Mutations in a nanobody directed at a cytoplasmic protein from Enterobacterales

The surface covered by the nanobody, on a cytoplasmic protein from Enterobacterales, comprised a strand with backbone groups available for hydrogen bonding, one face of a helix, and parts of nearby strands and loops. All structures described here, and all gains, losses and unchanged outcomes, were computed rather than measured.

Target sequence: MELNLNTWLVGLSVDVGGTEMMVYYLVSASDLAQAEAGVLEMGRTWWPSLQREDDRHRWEYAAGVVWFNSIVLLDDVENSILRGLKFLDAWTVTGAPDAPVLRDEWGNDWRDITR

Starting nanobody sequence: EVQLVESGGGLVQPGGSLRLSCAASGRISDLPIMAWYRQAPGKGRELVAGIFSFGSLFYADSVKGRFTISRDNAKNTLYLQMNSLRPEDTAVYYCVADTRLTLAIDPSPEDPYKYWGQGTLVTVSS

Structure prediction before any mutation:
């Protein structure tokens, strides 16, 4: 049975030692709330040992800080183009809002990926 | 593309209440931004209330405590409950949807990713 999924382009900001960069992902989910659950999981598990999380979706670690920056609903043309460029990792979010499961195109689980 | 149709405007006395509705053609549960703007005679458009990603809510200071934004994903409808209306609330109210959210708050009416309804007139007068 196939899920009816949409895809969002998600931007996270990452600061390490005063050097700030943007990281982008393609995130597919059944609705925005599920995509958001996936984004929260990414932020909370970016590095080991999360120290602090605030209500603006900022995640503080000993190594640095990660925060939510942007989310853009893609149409079919935008999604096709971005996937075709092969520059962005693509993750599909399933599971319950409080226990999301993120898997990439190869079946890898987000929690198993080391940063 | 998202099509939006507002309803529920009208004439009401000061202190009264109205509920605005916005029916959408696209699935609103996928949109990172839905909002109500208003434009009073001779003034620019202003953001009144918004629902943003992660359930974040915004209300202009002039309406806090009096207006409530909400949505019903099953009915695919955005609402604005307006209580304790004042003559200063007289305006054309617009439903807005945006497929893009960034941390920069700049709701430009000419943004090609922002979709607007036709507007519904609210008049608050004795």
């Amino acid at each position: 049975m196939e899920l009816n999924l949409n895809t969002w382009l998600v931007g996270l900001s990452v600061d390490v030692g005063g050097t700030e960069m943007m990281v982008y992902y393609l995130v597919s989910a059944s609705d925005l709330a599920q995509a958001e659950a996936g984004v929260l999981e990414m932020g909370r598990t970016w590095w080991p040992s999360l120290q602090r999380e605030d209500d603006r979706h900022r995640w503080e670690y000993a190594a640095g800080v990660v925060w939510f920056n942007s989310i853009v609903l893609l149409d079919d043309v935008e999604n096709s183009i971005l996937r075709g460029l092969k520059f962005l990792d693509a993750w599909t979010v399933t599971g319950a809002p409080d226990a999301p499961v993120l898997r990439d195109e190869w079946g890898n689980d987000w929690r198993d990926i080391t940063r | 593309e998202v099509q939006l149709v507002e309803s529920g405007g009208g004439l009401v006395q000061p202190g009264g209440s109205l509920r605005l509705s916005c029916a959408a053609s696209g699935r609103i549960s996928d949109l990172p931004i839905m909002a109500w703007y208003r434009q009073a005679p001779g003034k620019g458009r202003e953001l009144v209330a918004g629902i943003f990603s992660f359930g974040s809510l915004f209300y202009a200071d002039s309406v806090k405590g009096r207006f409530t934004i909400s949505r019903d994903n099953a009915k695919n409808t955005l609402y604005l409950q307006m209580n304790s209306l004042r003559p200063e609330d007289t305006a054309v109210y617009y439903c807005v949807a945006d497929t893009r959210l960034t941390l920069a708050i700049d709701p430009s009416p000419e943004d090609p990713y922002k979709y607007w309804g036709q507007g519904t007139l609210v008049t608050v007068s004795s």

Residues were numbered sequentially along each chain, not by an antibody scheme. Initially, Thr99, Leu101 and Leu103 in the binder's CDR3 loop formed backbone hydrogen bonds with target Leu73, Ile71 and Asn69, respectively. Phe54 in CDR2 lay against target Glu36, Val39, Leu40, His57 and Phe68, while CDR1 reached target Asn6, Trp8, Ser30, Leu32 and Leu73. Each round mutated the best binder so far, termed the parent sequence.

In round 1, threonine 102 to serine was of interest because it was predicted to improve binding. Both residues only grazed target Asn69 and Ser70, so the contacts did not explain the benefit of removing a methyl group. Ser102 was carried forward.

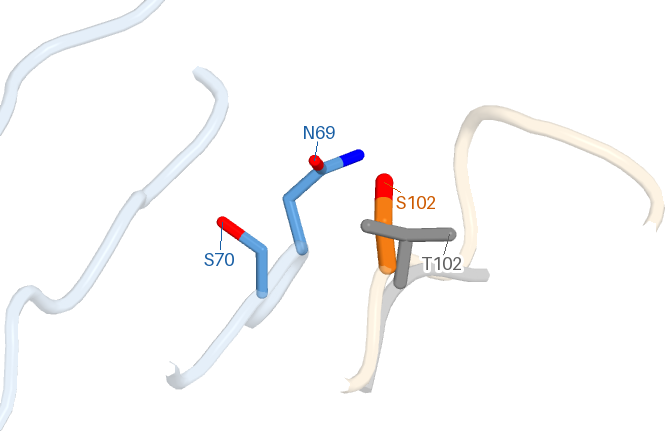
Threonine 102 to serine beside target Asn69 and Ser70, with the old side chain in gray, the new one in orange and target residues in blue. Here and below, any dashes link polar atoms that lie close in one sampled model; the discussion ignores those that don't recur across predictions.

In round 2, the predicted effect of proline 32 to leucine with leucine 103 to isoleucine was strongly negative. Binder Pro32 had made marginal contact with target Leu32 and Ile71, while Leu103 had rested against Phe68 and Asn69 and bonded to the Asn69 backbone. The variant could not be placed reliably on the target. Lost proline rigidity or branching next to the paired backbone may have contributed, and neither mutation was kept.

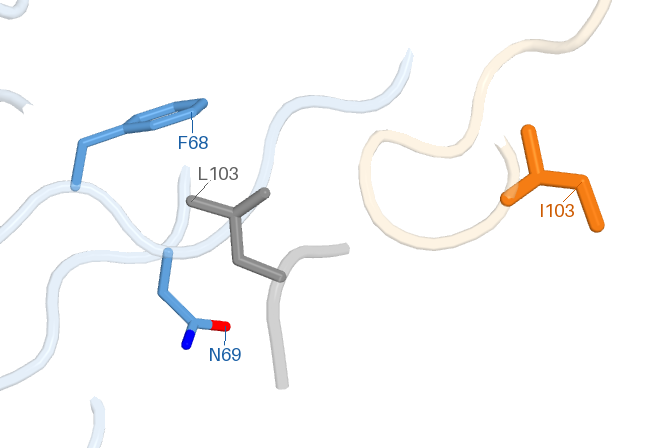
Leucine 103 to isoleucine near target Phe68 and Asn69, with the variant superimposed on the earlier design's pose.

In round 3, the variant with serine 29 to alanine and leucine 101 to phenylalanine was expected to bind more tightly than the parent sequence. Ala29 preserved the backbone bond to target Leu32. Phe101, like leucine, contacted target Phe68 and Ile71 and paired with the Ile71 backbone, and binder Ser53 gained a hydrogen bond to target Glu36. The aromatic ring may have covered this hydrophobic patch more fully, although the mutations were not separated. Both entered the parent sequence.

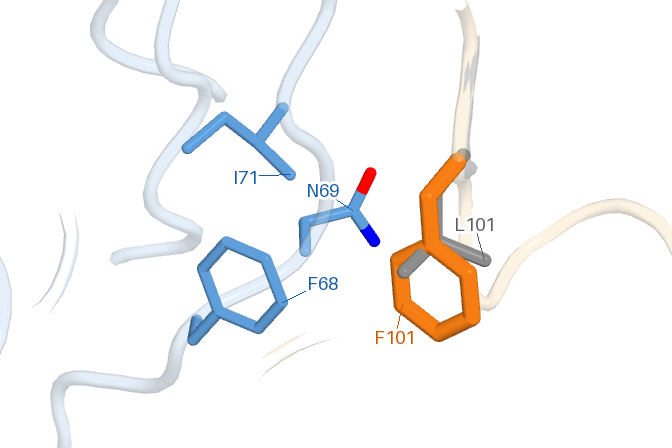
Leucine 101 to phenylalanine beside target Phe68, Asn69 and Ile71.

In round 4, phenylalanine 54 to leucine, arginine 100 to tyrosine and phenylalanine 101 to leucine together greatly reduced modelled affinity. Leu54 gained a backbone hydrogen bond to target His57 but lost contact with Val39, and Leu101 lost target Phe68. Tyr100 lay against target Val72 as arginine had, and binder Pro32 settled against Ile71. Replacing two rings with smaller side chains plausibly left hydrophobic surface uncovered. The parent sequence was retained.

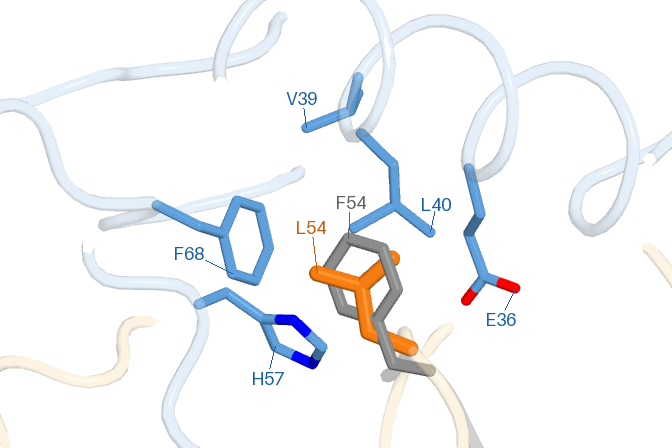
Phenylalanine 54 to leucine among target Glu36, Val39, Leu40, His57 and Phe68.

In round 5, proline 32 to asparagine, phenylalanine 101 to tyrosine and leucine 103 to isoleucine were notable for severely impairing predicted binding. Binder Pro32 had sat at the interface margin, while Phe101 and Leu103 had paired with the target strand. No dependable binding geometry emerged, and the variant was dropped. As in round 2, positions 32 and 103 changed together, so neither could be singled out.

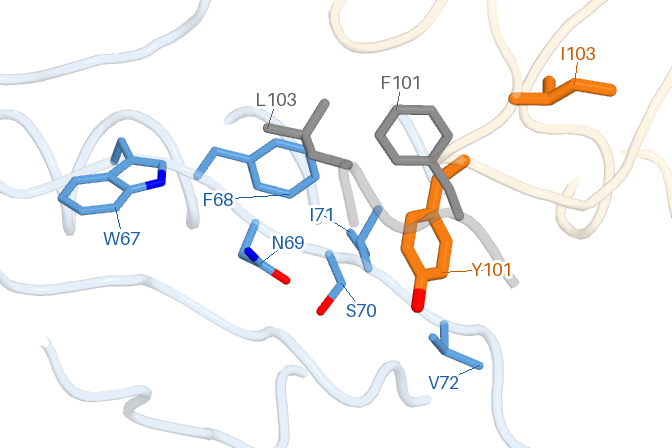
Phenylalanine 101 to tyrosine and leucine 103 to isoleucine along target residues Trp67 to Val72.

In round 6, the computed effect of arginine 100 to leucine with phenylalanine 101 to arginine was strongly negative. Leu100 maintained contact with target Val72. Arg101 kept the backbone bond but lost the packing against target Phe68 and Ile71, consistent with a charged side chain suiting this nonpolar patch poorly. Binder Pro32 gained packing against Ile71, while Ser53 lost its bond to Glu36. The parent sequence stood.

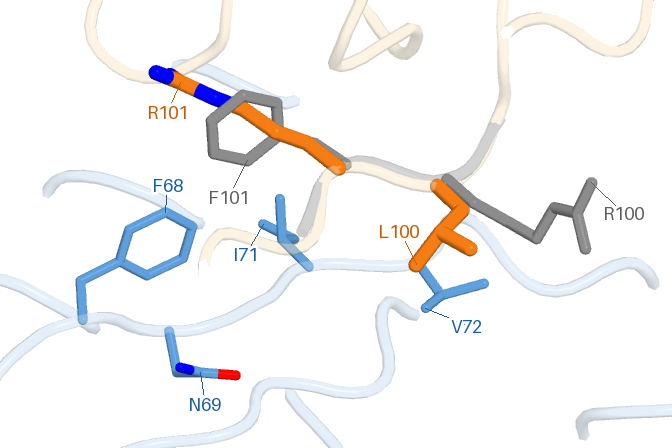
Arginine 100 to leucine and phenylalanine 101 to arginine near target Phe68, Asn69, Ile71 and Val72.

In round 7, the isoleucine 105 to leucine variant was expected to bind about as tightly as the parent sequence. Neither side chain at this CDR3 position made persistent contact with the target, which probably accounted for the result. Ile105 was retained.

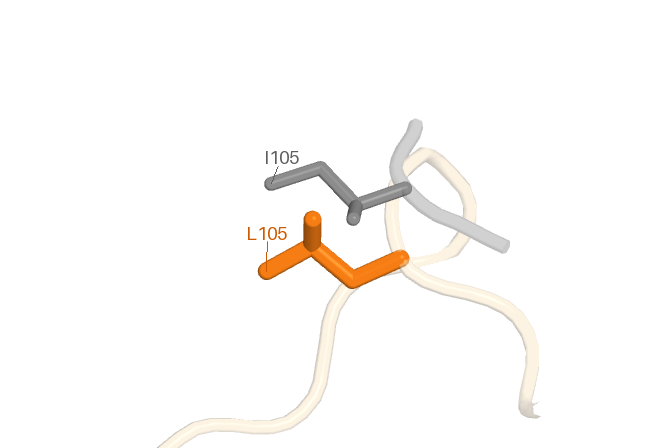
Isoleucine 105 to leucine, with no target residue close enough to be drawn.

In round 8, proline 32 to tryptophan, phenylalanine 54 to tryptophan and arginine 100 to phenylalanine sharply lowered predicted affinity. Binder Pro32 had brushed target Leu32 and Ile71, Phe54 had occupied the site beside the helix, and Arg100 had contacted Val72. The added bulk may have been hard to accommodate, but the variant's placement was too uncertain to show this. It was not adopted.

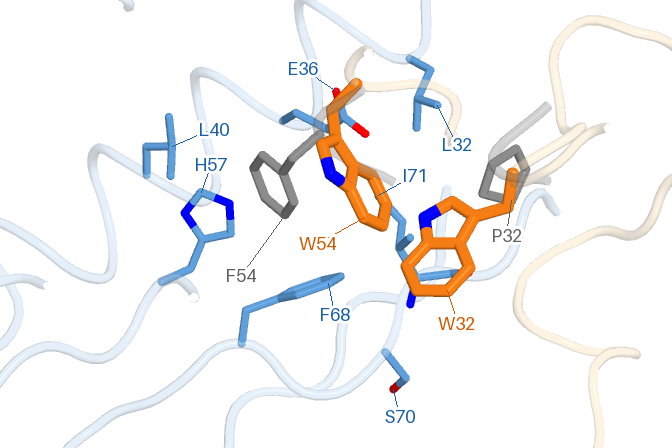
Proline 32 and phenylalanine 54 to tryptophan, superimposed on the earlier design's pose near target Leu32, Glu36, Leu40, His57, Phe68 and Ile71.

In round 9, alanine 29 to leucine with phenylalanine 101 to leucine merited attention because modelled binding became much weaker. Binder Ala29 had bonded to the backbone of target Leu32, and Phe101 had covered Phe68 and Ile71, but the new contacts could not be assigned with confidence. Leu101 had allowed a defined complex in other designs, suggesting that bulk at position 29 contributed. Both mutations were discarded.

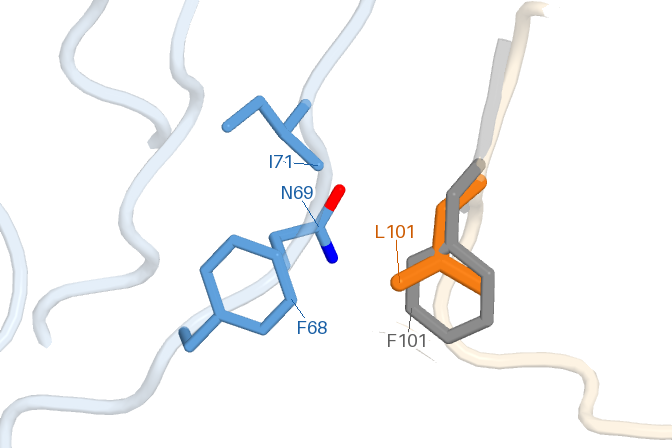
Phenylalanine 101 to leucine beside target Phe68, Asn69 and Ile71.

In round 10, the predicted effect of phenylalanine 101 to leucine, serine 102 to asparagine and leucine 103 to proline was strongly negative. Pro103 contacted target Phe68 and Asn69 but lost the backbone bond to Asn69, as expected for a residue without an amide hydrogen. Leu101 lost contact with Phe68, Asn102 remained peripheral, and binder Ser53 no longer bonded to target Glu36. The parent sequence was unchanged.

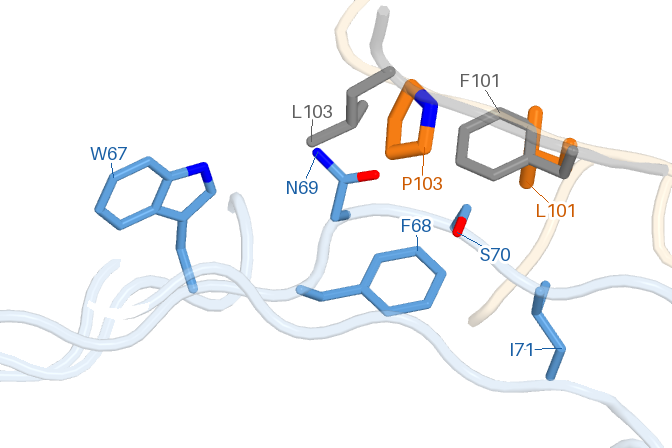
Phenylalanine 101 to leucine and leucine 103 to proline along target residues Trp67 to Ile71.

In round 11, serine 56 to arginine, serine 102 to asparagine and aspartate 111 to glutamate together enhanced computed affinity. In CDR2, where serine had made no lasting contact, binder Arg56 reached the backbone of target Asp55 and formed a hydrogen bond, despite lying near the like charge of the target's own Arg56. Position 102 still only grazed target Asn69 and Ser70, and position 111 stayed off the interface. The new bond was a plausible source of the gain, but was not tested alone. All three mutations were carried forward.

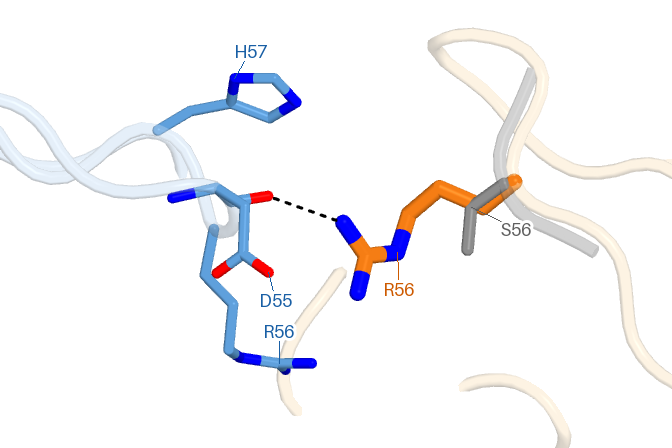
Serine 56 to arginine near target Asp55, Arg56 and His57.

In round 12, threonine 99 to tyrosine was a strongly affinity-reducing mutation in the modelled complex. The backbone bond to target Leu73 survived, but packing moved from Leu73 to Val72, suggesting that the large ring could not sit where the compact threonine had. Thr99 was kept.

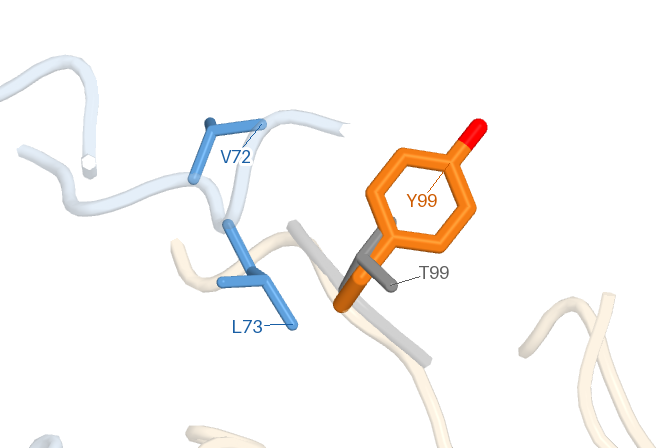
Threonine 99 to tyrosine beside target Val72 and Leu73.

In round 13, alanine 29 to serine, arginine 56 to serine and phenylalanine 101 to leucine were informative because restoring these starting residues greatly impaired predicted binding. Ser29 lost the backbone bond to target Leu32, Ser56 did not reach Asp55, and Leu101 kept only its packing against Ile71. The bond from binder Ser53 to target Glu36 also disappeared. With losses in all three loops, no single reversion could be blamed, and none was kept.

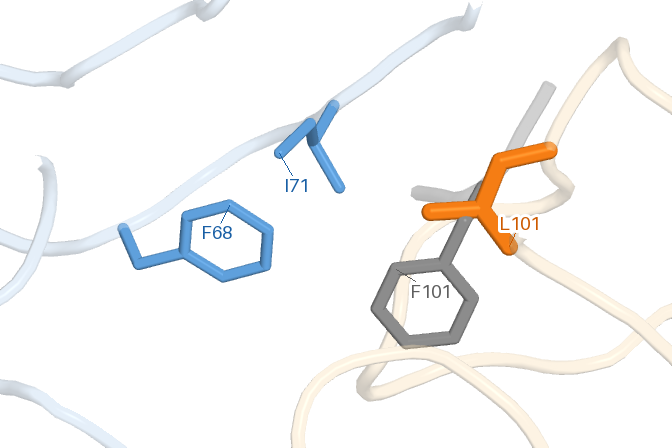
Phenylalanine 101 to leucine beside target Phe68 and Ile71.

In round 14, the computed effect of arginine 27 to asparagine, aspartate 30 to leucine and leucine 31 to aspartate, all in CDR1, was strongly negative. The shorter Asn27 lost the hydrogen bond to the backbone of target Ser30, and Leu30 lost the one to Asn6. Asp31, like leucine, only skimmed target Leu32 and Leu73, but brought a charge near these nonpolar residues. The binder also shifted on the target, perhaps because its polar anchors were missing. The variant was set aside.

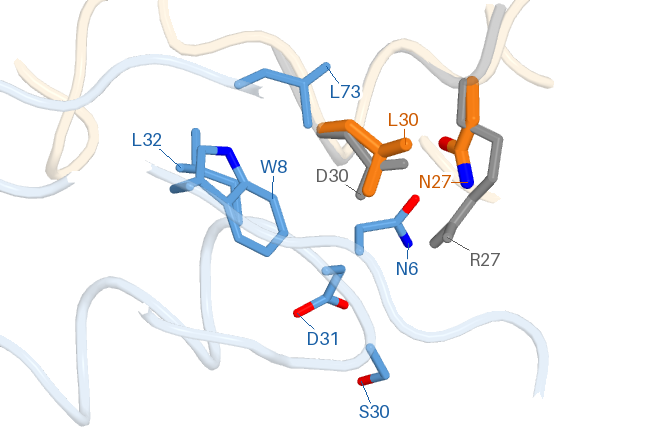
Arginine 27 to asparagine and aspartate 30 to leucine near target Asn6, Trp8, Ser30, Asp31, Leu32 and Leu73.

In round 15, the phenylalanine 101 to tyrosine variant was expected to bind more weakly than the parent sequence. Packing against target Phe68 and Ile71 and the backbone bond all persisted, so the contacts offered no explanation. The added hydroxyl may have been costly to bury without a partner. Phe101 was retained.

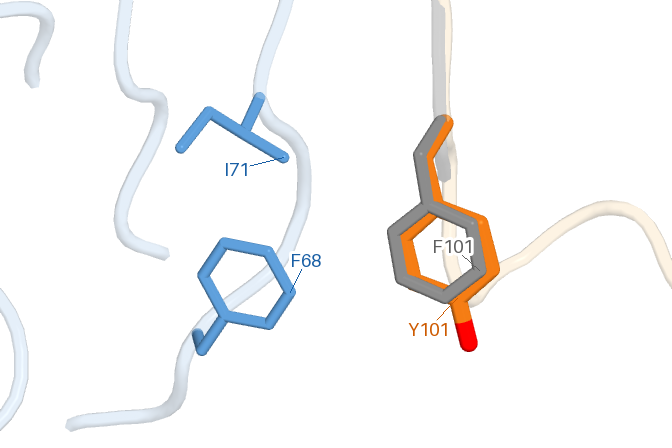
Phenylalanine 101 to tyrosine beside target Phe68 and Ile71.

In round 16, aspartate 30 to leucine alone reduced predicted affinity. Leu30 kept the backbone bond to target Trp8 and the packing against Trp8 and Leu73, and added packing against Asn6 and Asp31. However, the hydrogen bond to Asn6 was lost, as was the bond from binder Arg56 to target Asp55. The extra packing apparently did not compensate, and Asp30 was kept.

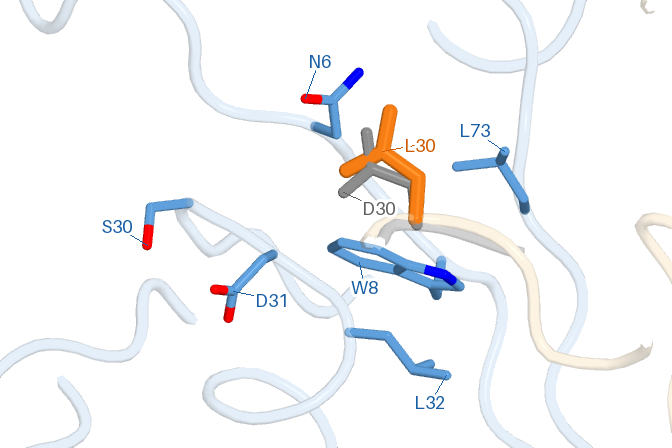
Aspartate 30 to leucine among target Asn6, Trp8, Ser30, Asp31, Leu32 and Leu73.

The best design overall came from round 11. It differed from the start by serine 29 to alanine, serine 56 to arginine, leucine 101 to phenylalanine, threonine 102 to asparagine and aspartate 111 to glutamate. Its interface was modelled with confidence, and it was predicted to bind far better than the starting nanobody.

Final nanobody sequence: EVQLVESGGGLVQPGGSLRLSCAASGRIADLPIMAWYRQAPGKGRELVAGIFSFGRLFYADSVKGRFTISRDNAKNTLYLQMNSLRPEDTAVYYCVADTRFNLAIDPSPEEPYKYWGQGTLVTVSS

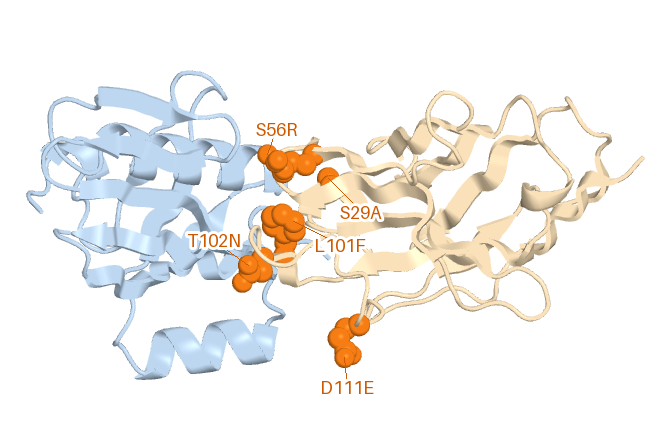
The whole final complex, with the target in pale blue, the binder in pale orange and side chains that differ from the start as orange spheres.

Overall, the predictions favored a binder whose positions 99, 101 and 103 paired with the backbone of target Leu73, Ile71 and Asn69. Along this strand they preferred compact threonine to tyrosine at 99, and a nonpolar phenylalanine ring at 101 against target Phe68 and Ile71. They also supported leucine at 103 and phenylalanine at 54 beside the target helix, although those positions were changed only in combinations. Around this core, the favored design had a small residue at 29 and hydrogen bonds from binder Arg27, Asp30, Ser53 and Arg56 to target Ser30, Asn6, Glu36 and Asp55, respectively. Binder positions 102, 105 and 111 tolerated conservative mutations. The predictions argued directly against tyrosine at 99 or 101 and leucine at 30. Less directly, they argued against replacing Pro32 or Phe54, placing a bulky residue at 29, putting leucine or arginine at 101, and introducing isoleucine or proline at 103.